Mutational analysis of a minibinder against ribosomal protein bS6

The binder covers a β-sheet face of the small ribosomal subunit protein bS6, from a bacterium of the candidate phyla, along with the sheet's edge and a neighboring helix. All structures and binding effects described here come from prediction, and none is a laboratory measurement.

Target sequence: MKYEIMAIYKNDLGEEGAANLSKKMQEIITSLGAKVVETNFWGRRKFAYEINHSTEGFYDVISIECESSIVAKLRVKLNLLSGLVRYLITAQK

Starting binder, 65 residues: GSEIEKFLNSLSPEERKEVLKAAYKVLKELLKTSKDREKVYEIIMELASLDKDEGKEFGIEFGDV

In the starting design, the binder's third helix lies across target Met6, Ile8, Trp42 and Leu88, with polar contacts to target Glu4, Arg45 and Tyr59. The binder's C-terminal segment pairs, backbone to backbone, with the target strand running from Val85 to Ala91. Each variant is built on the running best, initially this design, and compared with it.

1. The G1M/E42M variant is predicted to bind about as strongly as the running best and is not retained. Binder Gly1 only grazes target Tyr49, and Met1 makes no stable contact. In the third helix, Glu42 hydrogen-bonds to and packs against target Tyr59, whereas Met42 packs against target Phe47 and Tyr59. The added nonpolar contact may offset the lost hydrogen bond.

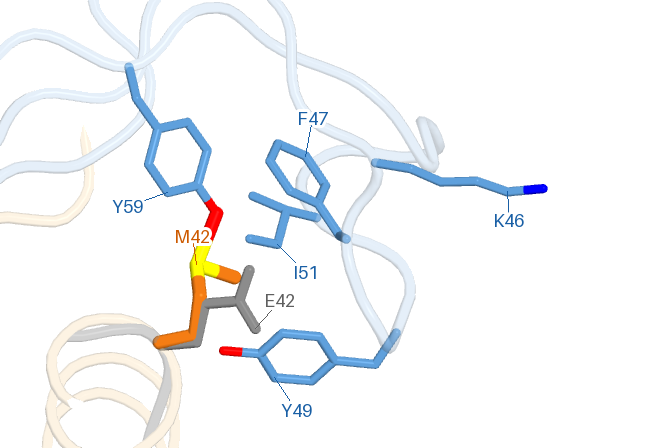
E42M near target Phe47, Tyr49 and Tyr59, with the old side chain in gray, the new one in orange and target residues in blue. Only one of the repeated predictions is pictured each time, with dashes for its possible hydrogen bonds; the text goes by what most predictions agree on, which may be fewer bonds.

2. Once E42D/E61Y is introduced, the design is predicted to bind more tightly, and it becomes the running best. Asp42 keeps the hydrogen bond to target Tyr59 without the packing. On the binder strand, Tyr61 gives up the salt bridge from Glu61 to target Arg75 but packs against target Val71, Arg75 and Ile89, preserving the backbone bond to Ile89. A broad ring plausibly suits this largely nonpolar patch, although the two mutations are not tested separately.

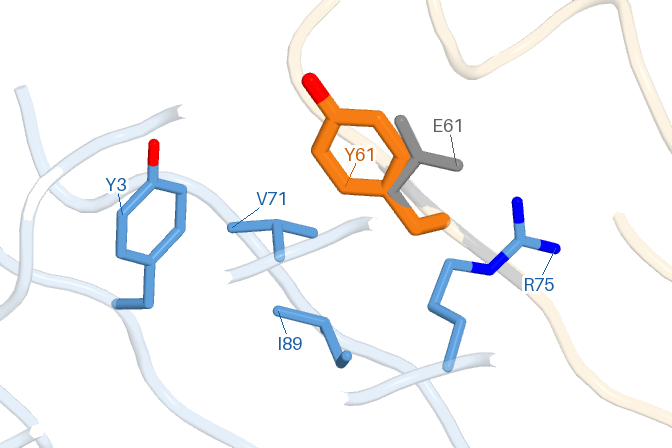
E61Y with target Val71, Arg75 and Ile89.

3. The I60M/D64G variant is predicted to perform far worse than the running best. Met60 packs against target Leu88, which Ile60 only brushes, but Gly64 loses the salt bridge from Asp64 to target Arg86. Binder Phe62 also loses contact with Arg86, and Val65 trades packing on target Asn79 for contacts with target Val85 and Arg86. A flexible glycine may loosen the end of the strand.

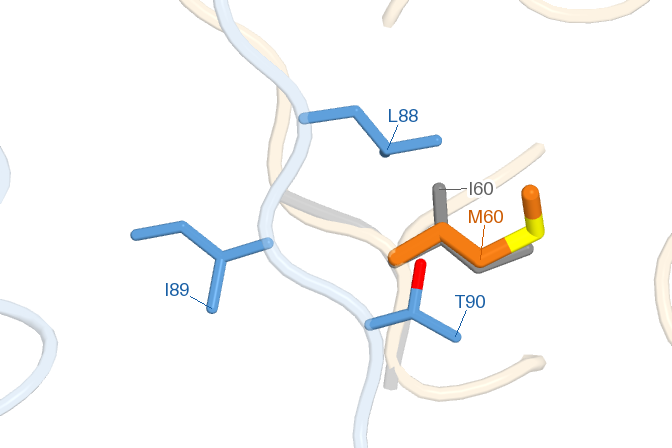
I60M with target Leu88, Ile89 and Thr90.

4. The I44L/G59V variant's predicted affinity falls sharply. No reliable bound structure emerges, so its contacts cannot be read. In the running best, Ile44 packs against target Leu88, and Gly59, in the loop before the binder strand, forms a backbone hydrogen bond with target Ala91. A branched valine might not fit a loop shaped around glycine, but this variant alone cannot assign the loss.

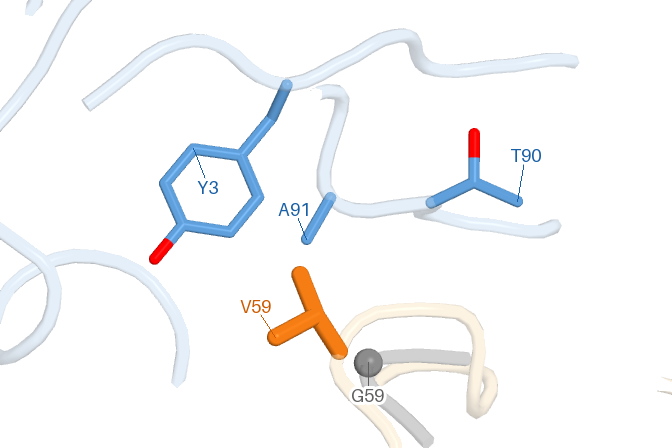
G59V with target Tyr3, Thr90 and Ala91, the variant superimposed on the earlier design's pose.

5. The E38F/Y61Q variant is predicted to bind less strongly than the running best. Phe38, in the third helix, packs against target Trp42, Arg45 and Tyr59 as Glu38 does, but cannot form the salt bridge to Arg45. Gln61 gains a hydrogen bond to target Arg75 while losing the packing on target Val71 and Ile89. Either the lost charge pair or the lost nonpolar contact could be responsible.

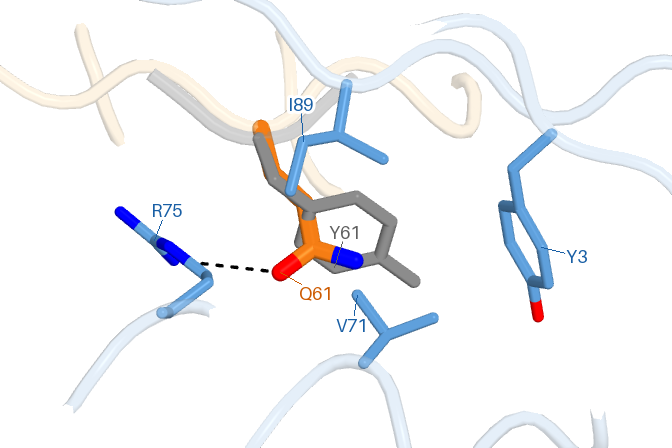
Y61Q with target Val71, Arg75 and Ile89.

6. With R37Y/E38D, the design becomes a far weaker binder in the prediction, and no dependable binding mode is found. In the running best, binder Arg37 forms a salt bridge with target Glu4 and rests on target Trp42, while binder Glu38 pairs with target Arg45. Tyrosine removes the positive charge and aspartate shortens the reach of the negative one, so both pairs may be disrupted.

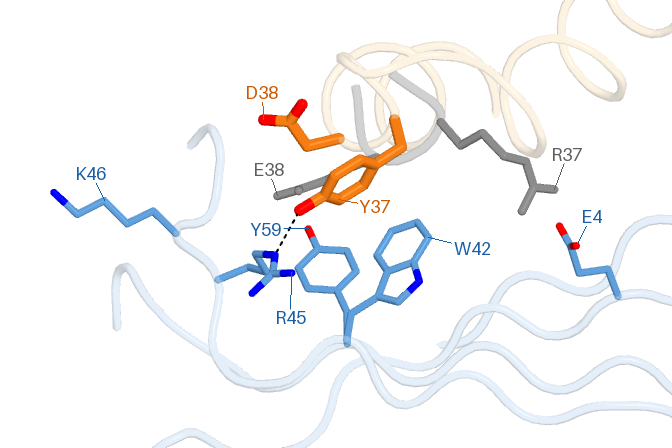
R37Y/E38D with target Glu4, Trp42, Arg45 and Tyr59.

7. The G1L/Y61L variant performs worse than the running best in the prediction. Leu1 makes no lasting contact with the target. Leu61 keeps the backbone bond to target Ile89 and the packing on target Arg75, but its side chain no longer packs against target Val71 or Ile89. Position 61 is the likelier cause, suggesting that nonpolar character is not enough there without reach.

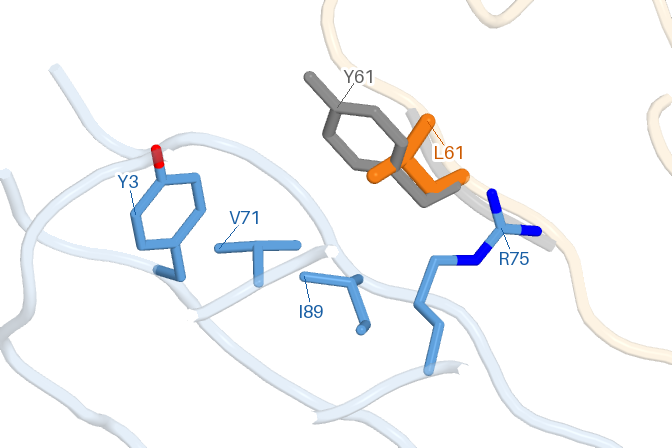
Y61L with target Val71, Arg75 and Ile89.

8. The L31I/D64Y variant's computed affinity decreases greatly. Position 31, in the second helix, remains marginal to the interface, with Ile31 skimming target Glu4 as well as Thr90. Tyr64 packs against target Arg86 in place of the salt bridge, while binder Phe62 loses contact with target Leu88 and Val65 with target Tyr87. The bulky ring may unsettle the strand, or the β-branched isoleucine may disturb the binder's helix.

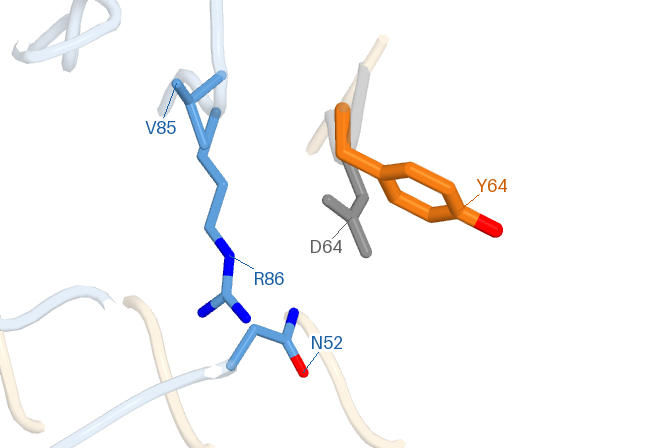
D64Y with target Asn52, Val85 and Arg86.

9. The L20A/K52P variant is predicted to bind more strongly and becomes the running best. Neither position 20, in the second helix, nor position 52, in the fourth, contacts the target steadily before or after mutation. Binder Lys28 gains packing against target Thr90, but the contacts otherwise offer no explanation. An indirect effect through the binder's own fold is possible.

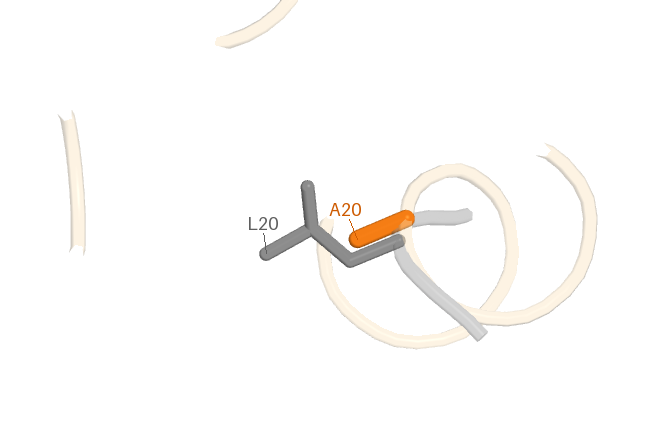
L20A, with no target residue close enough to be drawn.

10. Once K28F/F62H is introduced, predicted binding becomes much weaker. Phe28 packs against target Ala91, whereas Lys28 packs against target Thr90. His62 keeps the backbone-mediated hydrogen bond to target Arg75 and the packing on target Arg86, but loses target Leu88. A smaller, more polar ring probably covers this leucine poorly, though Phe28 may contribute to the loss.

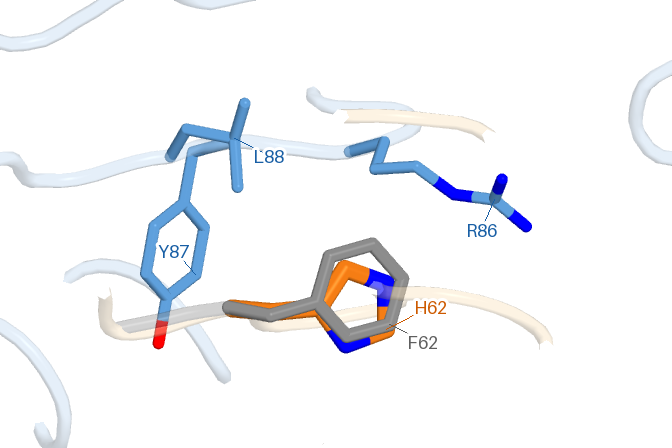
F62H with target Arg86, Tyr87 and Leu88.

11. The Y41V/V65L variant is expected to perform far worse than the running best. Tyr41, in the third helix, hydrogen-bonds to target Glu4 and packs against target Met6, Trp42 and Leu88; Val41 reaches only Met6. At the C terminus, Leu65 keeps contact with target Asn79, Leu84 and Val85 but loses target Tyr87. Removing the tyrosine is the larger structural change, although its effect is not isolated.

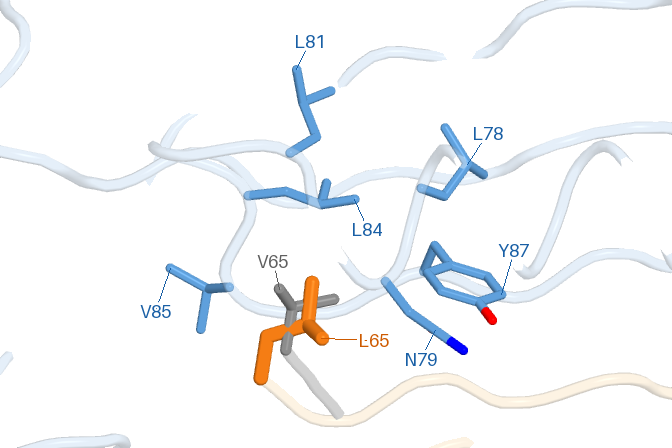
V65L with target Asn79, Leu84, Val85 and Tyr87.

12. The L31A/G63E variant's predicted affinity drops steeply. Ala31 loses a faint contact with target Thr90. Glu63 retains the backbone bond from Gly63 to target Tyr87, adds a salt bridge to target Arg75 and packs against target Asn79 and Tyr87. However, the backbone of binder Phe62 loses its hydrogen bond to Arg75. The new side chain may divert that arginine, or the small alanine may leave the binder less well packed.

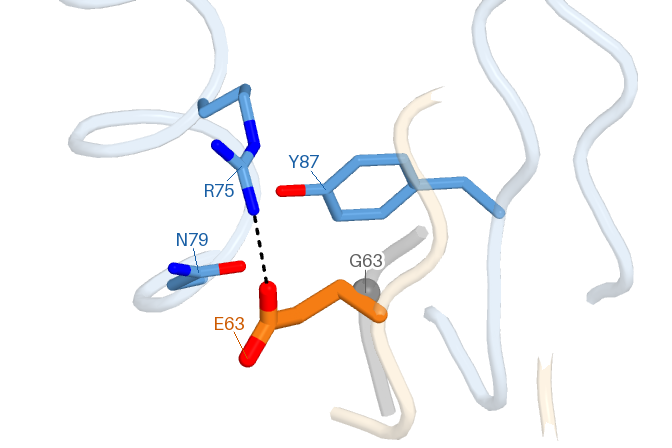
G63E with target Arg75, Asn79 and Tyr87.

13. The I44L/D51E variant binds more strongly in the prediction and becomes the running best. Leu44 packs against target Leu88 just as Ile44 does, and loop position 51 has no stable target contact with either side chain. No contact is gained that would explain the result, though leucine's greater preference for helices may help. Because Leu44 is accommodated here, G59V is the likelier cause of the loss in variant 4.

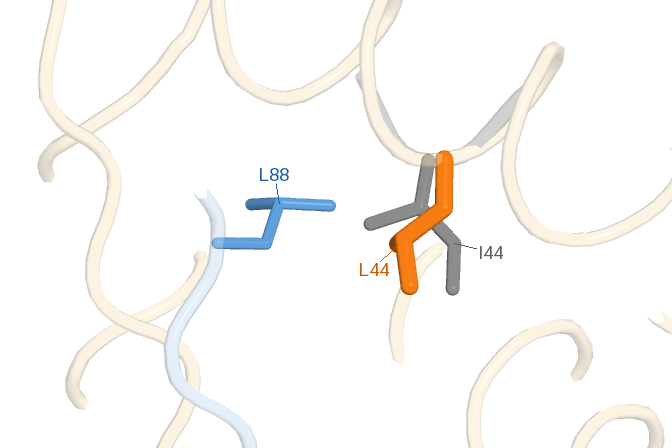
I44L with target Leu88.

14. With M45Q/G59A, the design is predicted to be a weaker binder. Met45, in the third helix, packs against target Met6, Ile8, Arg86, Tyr87 and Leu88. Gln45 keeps Met6 and Leu88 and hydrogen-bonds to target Tyr49 and Arg86, but loses Ile8 and Tyr87. Ala59 preserves the backbone bond to target Ala91. An amide may suit this hydrophobic patch poorly, although strain at position 59 cannot be excluded.

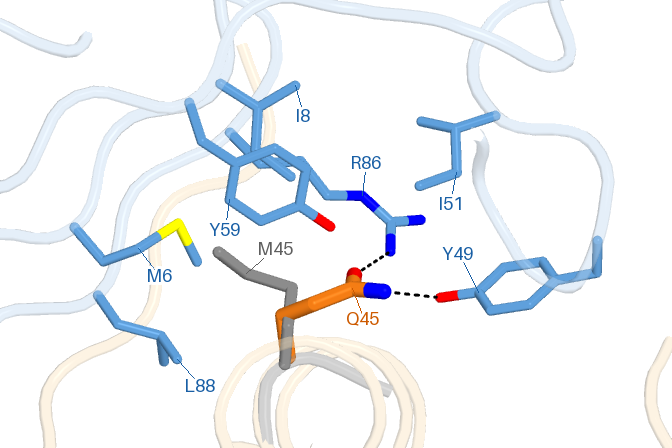
M45Q with target Met6, Ile8, Tyr49, Arg86 and Leu88.

15. The M45F/D64H variant is predicted to perform on par with the running best and is not retained. Phe45 reproduces the contacts of Met45, and His64 packs against target Arg86 without a salt bridge. Binder Tyr41 loses packing on target Glu4 and Trp42, and Val65 on target Tyr87. The salt bridge at position 64 thus appears dispensable, unless Phe45 compensates for its loss.

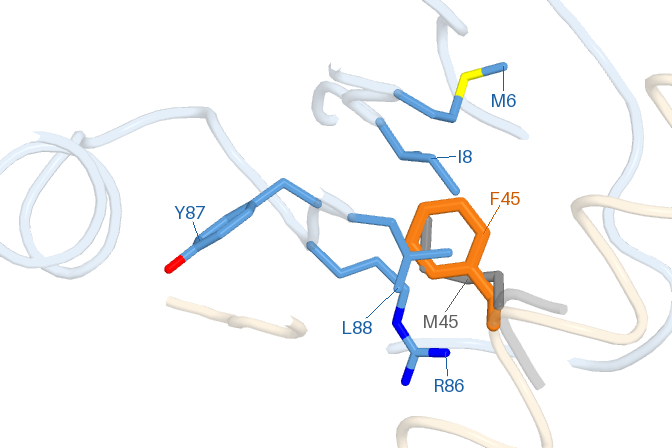
M45F with target Met6, Ile8, Arg86, Tyr87 and Leu88.

16. The M45I/Y61M variant's modelled affinity decreases. Ile45 retains most of the methionine's contacts but misses target Ile8, as Gln45 does. Met61 keeps the contacts of Tyr61 and adds target Tyr3. The contacts point toward position 45, although a flexible methionine may also fill the site at position 61 less well than a rigid ring.

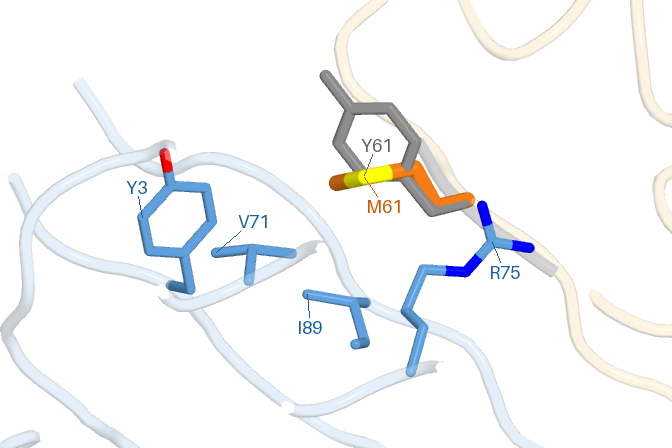
Y61M with target Tyr3, Val71, Arg75 and Ile89.

The best design overall is variant 13, which carries L20A/E42D/I44L/D51E/K52P/E61Y. It is predicted to bind far better than the starting design, and its interface is modelled with confidence.

Final binder: GSEIEKFLNSLSPEERKEVAKAAYKVLKELLKTSKDREKVYDILMELASLEPDEGKEFGIYFGDV

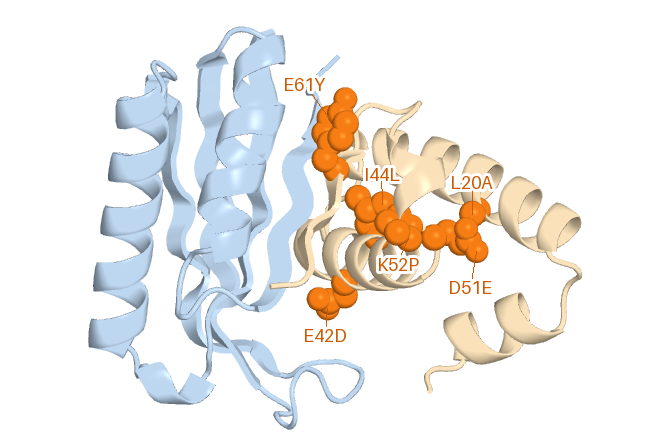
The final complex, with the target in pale blue, the binder in pale orange and side chains that differ from the start as orange spheres.

Because every variant carries two mutations, preferences at single positions are inferences. On the sheet face, the predictions favor a long or aromatic nonpolar side chain at binder position 45, Met or Phe, that reaches target Ile8. They also favor Tyr41, Leu44 and Phe62 around target Leu88. At the rim, they favor binder Arg37 opposite target Glu4, Glu38 opposite target Arg45, and Asp42 hydrogen-bonded to target Tyr59.

Along the sheet edge, the predictions favor backbone pairing through binder positions 59, 61, 63 and 65, with glycine at 59 and 63, tyrosine at 61 against target Val71, Arg75 and Ile89, and valine at the C terminus. Position 64, facing target Arg86, accepts Asp or, alongside Phe45, His, whereas variants with Gly or Tyr there fare much worse. The changes to avoid, on this evidence, are shrinking the aromatic residues, placing a polar or β-branched residue at 45, disturbing the charge pairs at 37 and 38 together, and adding side chains at the two glycines, even where a new salt bridge results.